# Design review: a minibinder for an HPt domain-containing protein

The starting design was a 93-residue helical minibinder set against a largely helical face of an HPt domain-containing protein from a Saprospiraceae bacterium. All structures and binding outcomes here came from computation, not experiment.

Target: MEILIDLKLIREIVFRDDQLLKEMLDEWIQDSDLKMNAILEMVKANHTERLFNKIHELKTNFSMIHCPQGIQSCEQIIGFIERQDALDTLELNQLKLILSNVKKQLLNQIEHIK

Starting design: MLADRLYDRLRRTGAFARAFAARLAGRRSPAQRAGRRRNFERIYRRARRRGFAALSEVERYRLIFGLAIFGPDYPDIPDELFDDMEAWDREYR

Computed backbone of the complex, before any changes:
């Protein structure tokens, strides 16, 4: 599965300033990692309401970089939570893989910014 | 402390605006900061006059991040504006 990102929105948000872009992408990575770790803990602890809110936060992060696979993965998990269905490790592992892929692409982008 | 209330409201939008605002505010020339403030004020006035929904996606994010940077200087930010930001965040559900 090819994981797509598009940074046009973020570049416009930061006024096309390359230093701001680099800082924004660094913050995106750190914030998304914290959110993914919190999600994993909330699943283990069965904290459904907190989990719902945290998944929404991560979905917004994927929206800022126009990553449809990340958005769709988050929406699937939200759907399971809203239906009160058991959340499978498969859905969580998919989200982790998508985030890992996006982080690698972003780190590559950061490396090519002066 | 007003800044802490502001950042709590912005956190609910699902954006990482507070961490970005701290870095942006501390690392820009006075001219760049003044230009960013003028852009923010234009967007902020439009949002107050016509509502958050009238803003483009770029303008919405610039408003959110601009509030993280400049919001402490604007004590009368309407609760309705934050409510609209939170509602917009929920639309990505």

Binder Phe16, Phe20, Leu24, Tyr61 and Phe65 covered a hydrophobic patch that included target Ile13, Leu20, Met24 and Met64. Binder Arg23, Arg27 and Arg36 formed salt bridges with target Glu27, Glu23 and Asp17, respectively. Every substitution was made on the best binder so far, called the template.

## 1. Arginine 27 to lysine, arginine 62 to phenylalanine

Arg27 paired with target Glu23, while Arg62 hydrogen-bonded to the target's Glu12 backbone and lay against its Ile13 and Phe15. Of the two designs, the template was by far the better predicted binder. The variant had no reliable pose, and neither substitution could be blamed separately.

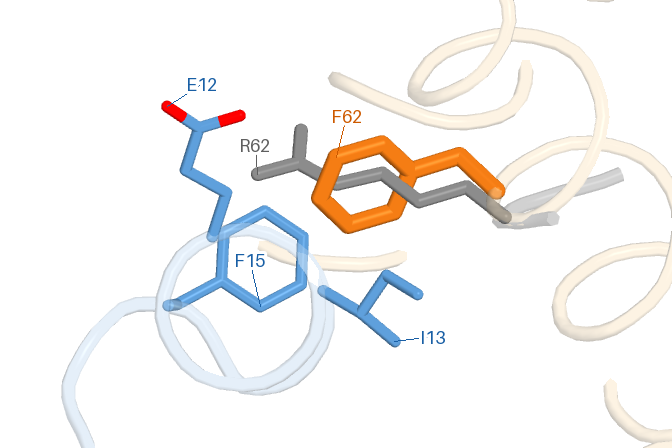
Arginine 62 to phenylalanine, with the old side chain gray, the new one orange, and target Glu12, Ile13 and Phe15 blue. The close-ups each come from a single predicted structure, whose polar contacts are dashed; some don't hold up in repeat predictions, and the text doesn't count them.

## 2. Phenylalanine 65 to histidine

Phe65 rested on target Ile13, Met24 and Met64. Judged against the template, the variant's predicted hold was looser. His65 only grazed those residues, and binder Arg27 lost its salt bridge. A smaller, more polar ring probably suited this hydrophobic patch less well.

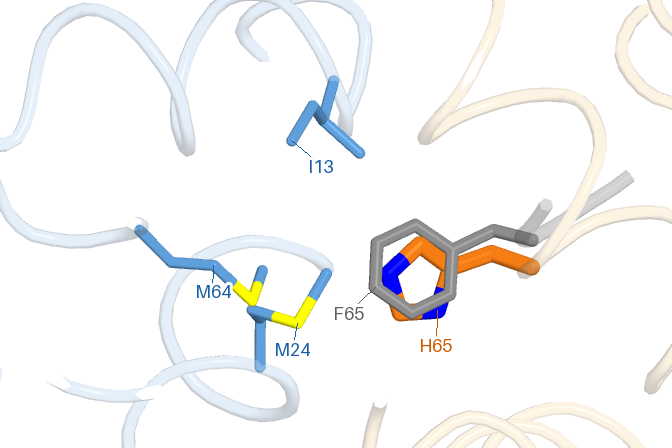
Phenylalanine 65 to histidine, beside target Ile13, Met24 and Met64.

## 3. Arginine 62 to tryptophan, phenylalanine 65 to arginine

Both original residues met target Ile13, with Phe65 also covering the target's Met24 and Met64. The variant showed a large loss in predicted affinity. No trustworthy pose emerged; bulk at 62 or a buried charge at 65 could have been responsible.

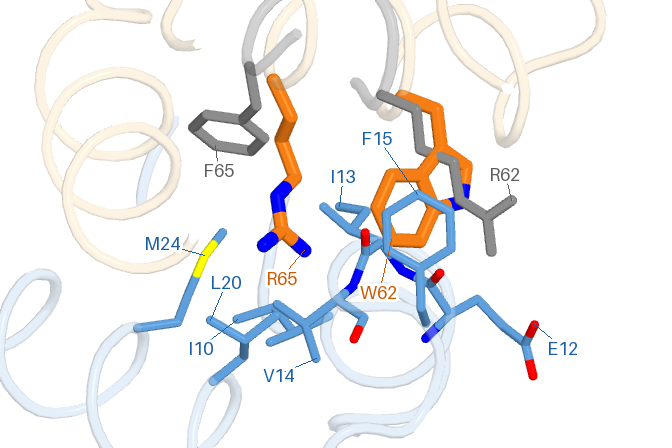
Arginine 62 to tryptophan and phenylalanine 65 to arginine, overlaid on the earlier pose near target Ile13, Phe15 and Met24.

## 4. Arginine 62 to tyrosine

Arg62, which bonded to the target's Glu12 backbone, was changed alone. The modelled grip loosened sharply. The binder could not be placed with confidence, but one aromatic substitution here was enough to do harm, perhaps because a rigid ring fitted poorly beside target Ile13 and Phe15.

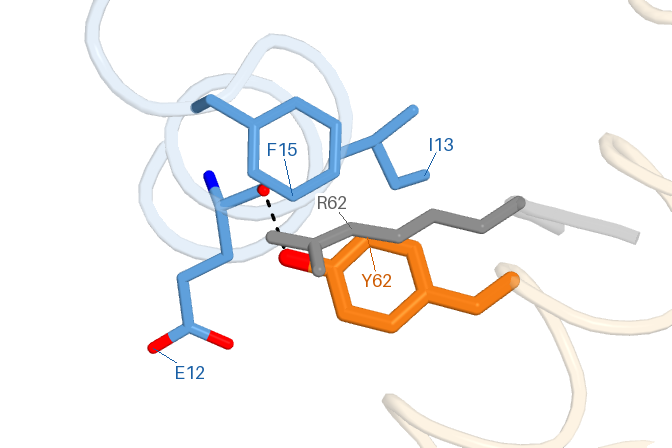
Arginine 62 to tyrosine, beside target Glu12, Ile13 and Phe15.

## 5. Phenylalanine 16 to serine

Phe16 reached from a loop to target Met24, Glu27, Trp28, Asp31 and Met64. The variant was much the better predicted binder and became the template. Ser16 hydrogen-bonded to target Asp31 and Lys35, while binder Phe20 took over contact with target Trp28 and Met64. The design seemingly gained polar bonds while keeping the hydrophobic surface covered.

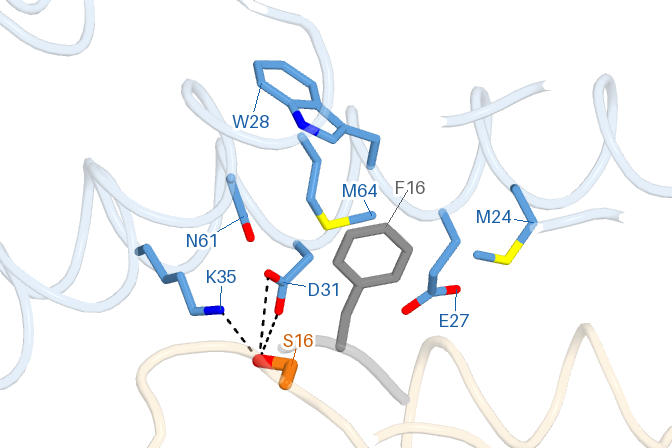
Phenylalanine 16 to serine, near target Trp28, Asp31, Lys35 and Met64.

## 6. Arginine 11 to aspartate, aspartate 89 to glutamine

Arg11 in helix 1 had no lasting target contact; Asp89 in helix 5 hydrogen-bonded to target Thr60. The predicted hold was firmer than the template's, and both substitutions were carried forward. Gln89 kept the bond and also nestled against that threonine, while Asp11 stayed off the interface. Longer reach at 89 may have helped, though neither change was tested alone.

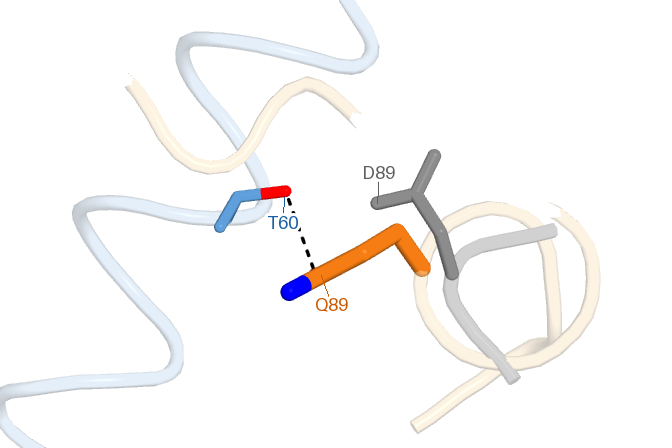
Aspartate 89 to glutamine, beside target Thr60.

## 7. Leucine 24 to phenylalanine, arginine 36 to methionine

Leu24 in helix 2 contacted target Val14, Leu20 and Met24; Arg36 in helix 3 lay against target Phe15. Computed affinity fell. Phe24 met target Leu20 and Glu23, and Met36 only brushed target Phe15. Poorer hydrophobic packing at either site could explain the loss.

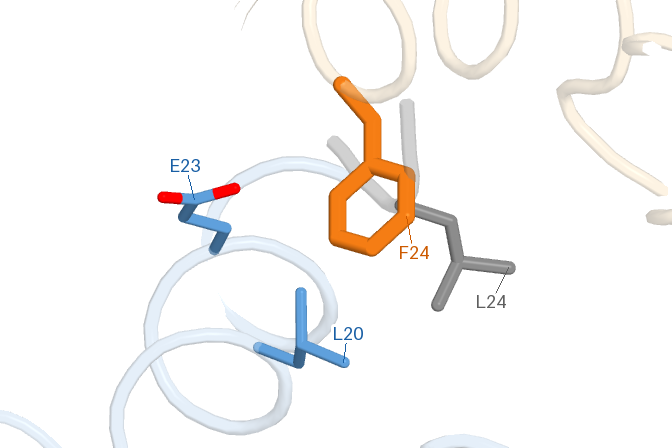
Leucine 24 to phenylalanine near target Leu20 and Glu23, with the old binder overlaid on the new pose.

## 8. Leucine 24 to tyrosine, arginine 36 to lysine

The same residues were replaced, Leu24 on the hydrophobic patch and Arg36 beside target Phe15. The predicted grip loosened greatly. Without a dependable pose the cause stayed unclear, although both designs with a ring at 24 had fared worse.

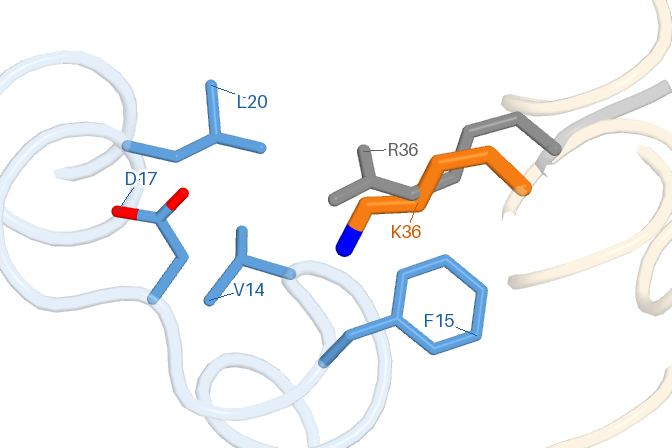
Arginine 36 to lysine, near target Val14, Phe15, Asp17 and Leu20.

## 9. Arginine 62 to asparagine

In this template, Arg62 bonded to the target's Glu12 backbone and touched its Phe15. Neither design was the better predicted binder, so the template stayed. Asn62 skimmed target Ile13, with which binder Leu24 and Arg36 gained contacts. Arginine thus appeared replaceable, suggesting that the aromatic residues had suffered from their shape or bulk.

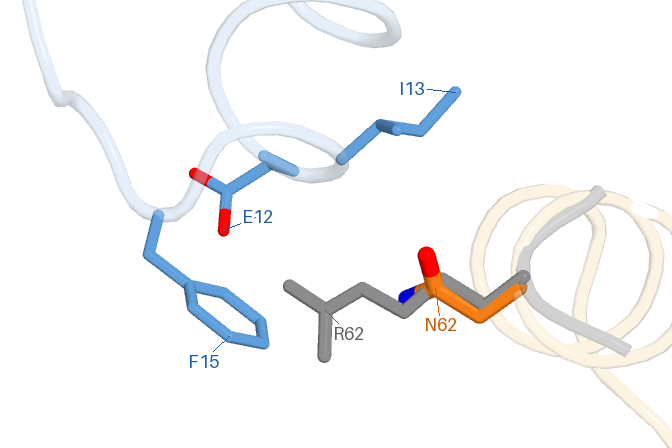
Arginine 62 to asparagine, beside target Glu12, Ile13 and Phe15.

## 10. Serine 16 to phenylalanine, arginine 36 to glutamate

Ser16 bonded to target Asp31 and Lys35, and Arg36 leaned on target Phe15. The variant's modelled hold was firmer, and it became the template. Phe16 reclaimed target Trp28 and Met64 from binder Phe20, the binder's Gly14 backbone bonded to target Lys35, and Glu36 still met target Phe15. Since serine had earlier beaten phenylalanine, the gain may have depended on Glu36 or the intervening substitutions; the contacts did not settle this.

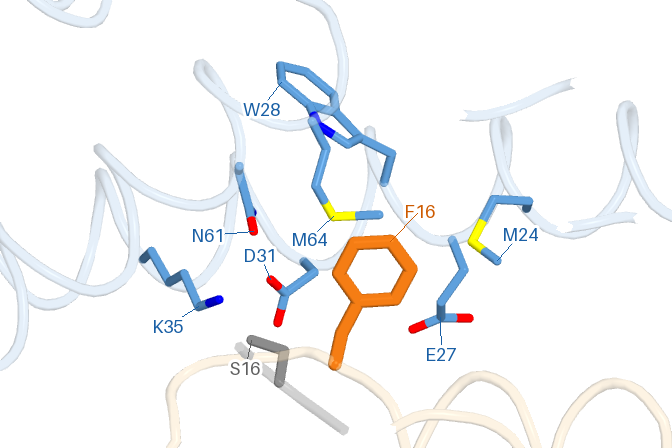
Serine 16 to phenylalanine, near target Trp28, Asp31, Lys35 and Met64.

## 11. Glutamate 57 to proline

Glu57 in helix 4 rested against target Leu9. Predicted affinity was essentially unchanged, and the template stood. Pro57 scarcely reached that leucine, suggesting the contact contributed little.

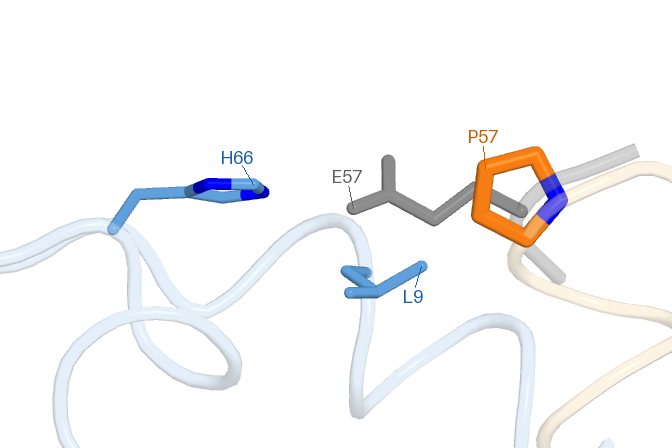
Glutamate 57 to proline, near target Leu9 and His66.

## 12. Arginine 28 to glutamate, arginine 62 to phenylalanine

Loop residue Arg28 paired with target Asp17 and touched target Leu20; Arg62 bonded to the target backbone at Glu12 and Ile13. The computed grip slackened severely. No credible pose remained. Charge repulsion at 28 may have compounded the cost of a ring at 62.

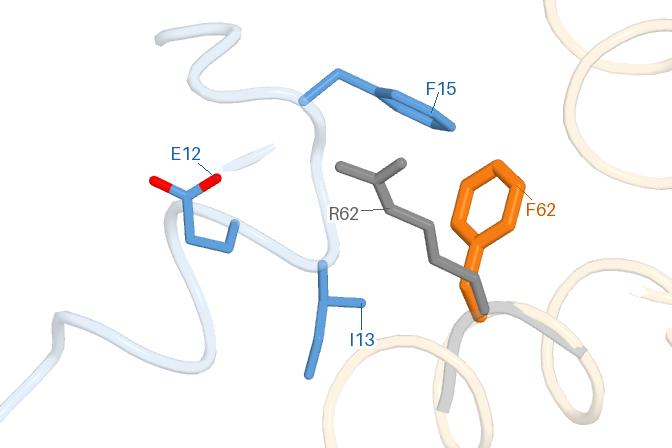
Arginine 62 to phenylalanine, overlaid on the earlier pose beside target Glu12, Ile13 and Phe15.

## 13. Alanine 19 to arginine, glutamine 89 to leucine

Ala19 in helix 2 touched target Glu27, and Gln89 bonded to target Thr60. Neither variant nor template was predicted to bind better, so the template remained. Arg19 added a salt bridge to that glutamate, while Leu89 held the threonine through its backbone. The effects may have been small or offsetting.

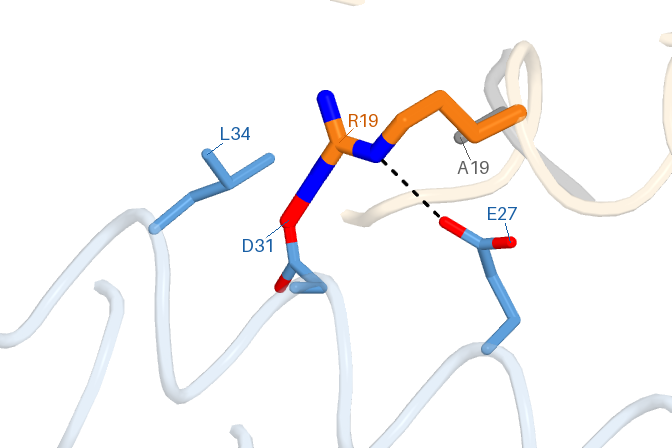
Alanine 19 to arginine, near target Glu27, Asp31 and Leu34.

## 14. Tyrosine 92 to histidine, arginine 93 to histidine

At the binder's tail, Tyr92 grazed target Lys59, and Arg93 grazed target Ser63 and Ile71. The predicted hold was neither firmer nor looser, and neither change was kept. His92 had no steady partner, while His93 met target Thr60 and bonded through its backbone to target His56. Contacts lost around binder Phe16 may have cancelled any benefit.

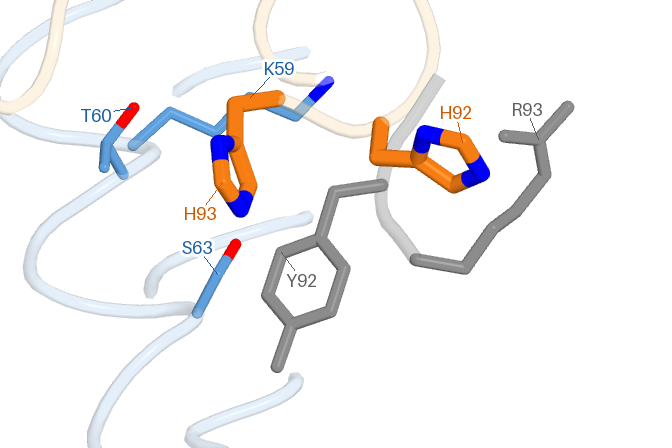
Tyrosine 92 and arginine 93 to histidine near target Lys59, Thr60 and Ser63, with the old binder overlaid on the new pose.

## 15. Tyrosine 92 to arginine

Tyr92, in light contact with target Lys59, was replaced alone. Computed affinity stayed about level, leaving the template in place. Arg92 made the same glancing contact, so the position probably mattered little.

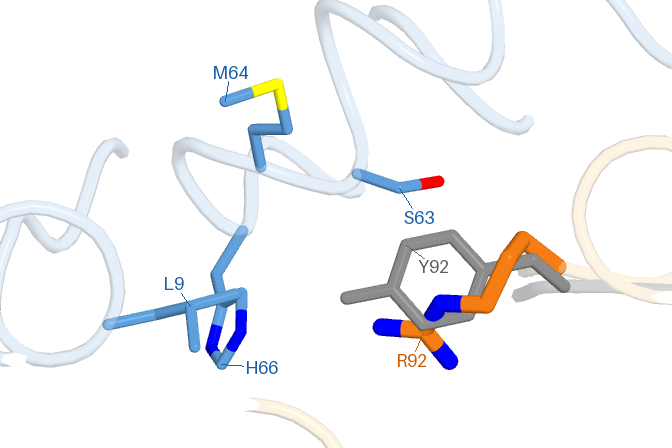
Tyrosine 92 to arginine, with target Leu9, Ser63, Met64 and His66.

## 16. Tyrosine 92 to aspartate, arginine 93 to lysine

These tail residues only skirted target Lys59, Ser63 and Ile71. The modelled grip neither tightened nor loosened, and the template was retained. Lys93 settled against target Ile71, while Asp92 sat near the like charge of target Glu75. A flexible tail may have absorbed both changes.

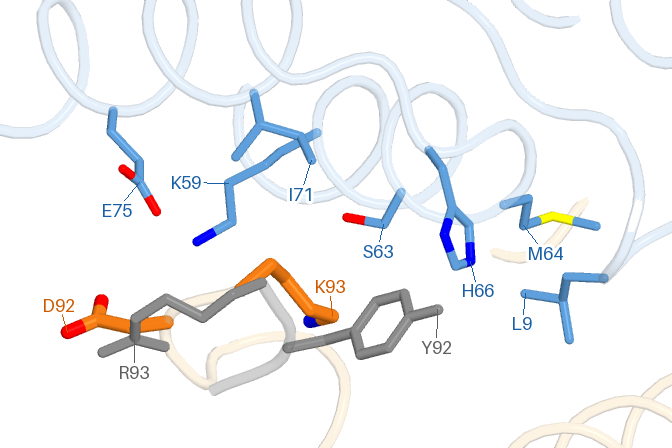
Tyrosine 92 to aspartate and arginine 93 to lysine, near target Lys59, Ile71 and Glu75.

## 17. Phenylalanine 16 to glycine, arginine 27 to serine

Phe16 covered the surface around target Trp28, and Arg27 paired with target Glu23. Of the two designs, the template was the better predicted binder. Neither new residue engaged the target steadily. Glycine offered neither phenylalanine's ring nor serine's hydroxyl, but the lost salt bridge could also have mattered.

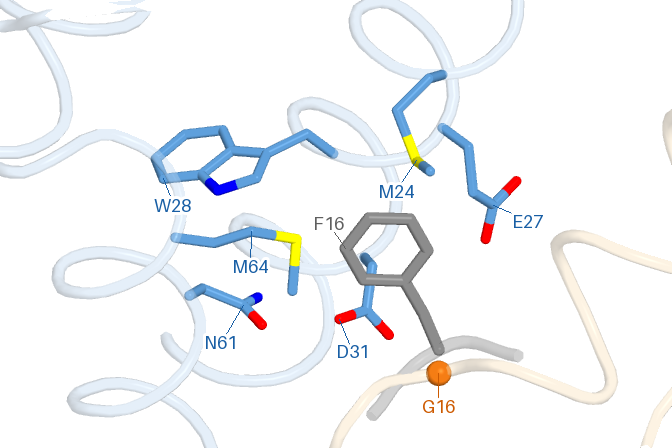
Phenylalanine 16 to glycine, near target Met24, Trp28, Asp31 and Met64.

## 18. Alanine 19 to methionine, arginine 23 to tyrosine

Ala19 touched target Glu27; Arg23 formed salt bridges with target Glu23 and Glu27 and a hydrogen bond with target Gln30. Against the template, the expected hold was looser. Met19 added contact with target Asp31, but Tyr23 kept none of those polar bonds, and binder Arg27 lost its salt bridge. Weaker charge pairing was a likely cause, though the substitutions were not separated.

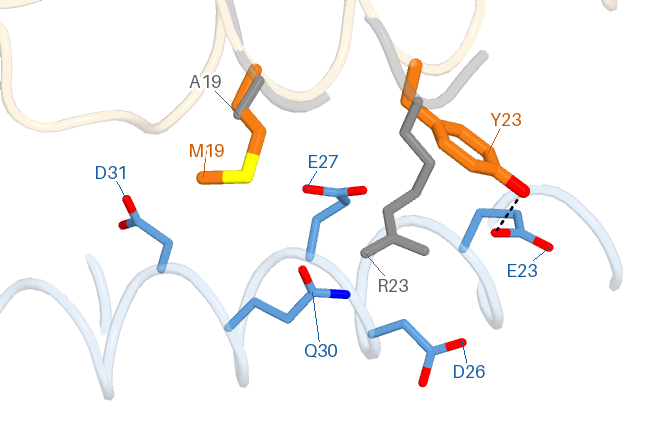
Alanine 19 to methionine and arginine 23 to tyrosine, near target Glu23, Glu27, Gln30 and Asp31.

## The resulting binder and what the target favored

Design 10 was the best overall, with a confidently modelled interface and far better predicted binding than the start. Its net substitutions were arginine 11 to aspartate, arginine 36 to glutamate and aspartate 89 to glutamine.

Final design: MLADRLYDRLDRTGAFARAFAARLAGRRSPAQRAGERRNFERIYRRARRRGFAALSEVERYRLIFGLAIFGPDYPDIPDELFDDMEAWQREYR

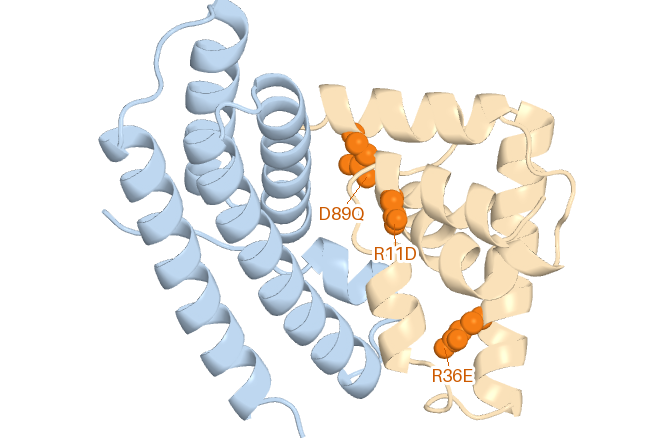
The final complex, with the target pale blue, the binder pale orange and side chains differing from the start as orange spheres.

The predictions favored hydrophobic cover over target Ile13, Leu20, Met24 and Met64, supplied by binder Phe20, Leu24, Tyr61 and Phe65. Binder position 16 worked either as phenylalanine against target Trp28 or as serine bonding to target Asp31 and Lys35, depending on the surrounding sequence. Along the target's acidic rim of Asp17, Glu23 and Glu27, the favored design kept arginines at 23, 27 and 28. Binder position 62 accepted arginine or asparagine. The binder's Asp11, Glu36 and Gln89 were favored only as parts of pairs, while changes at 57, 92 and 93 made little difference.

The predictions argued most directly against an aromatic ring at binder position 62 and histidine at 65. With less certainty, because the substitutions came in pairs, they also disfavored rings at 24, arginine at 65, glycine at 16 and removing positive charge from the binder residues facing the acidic rim.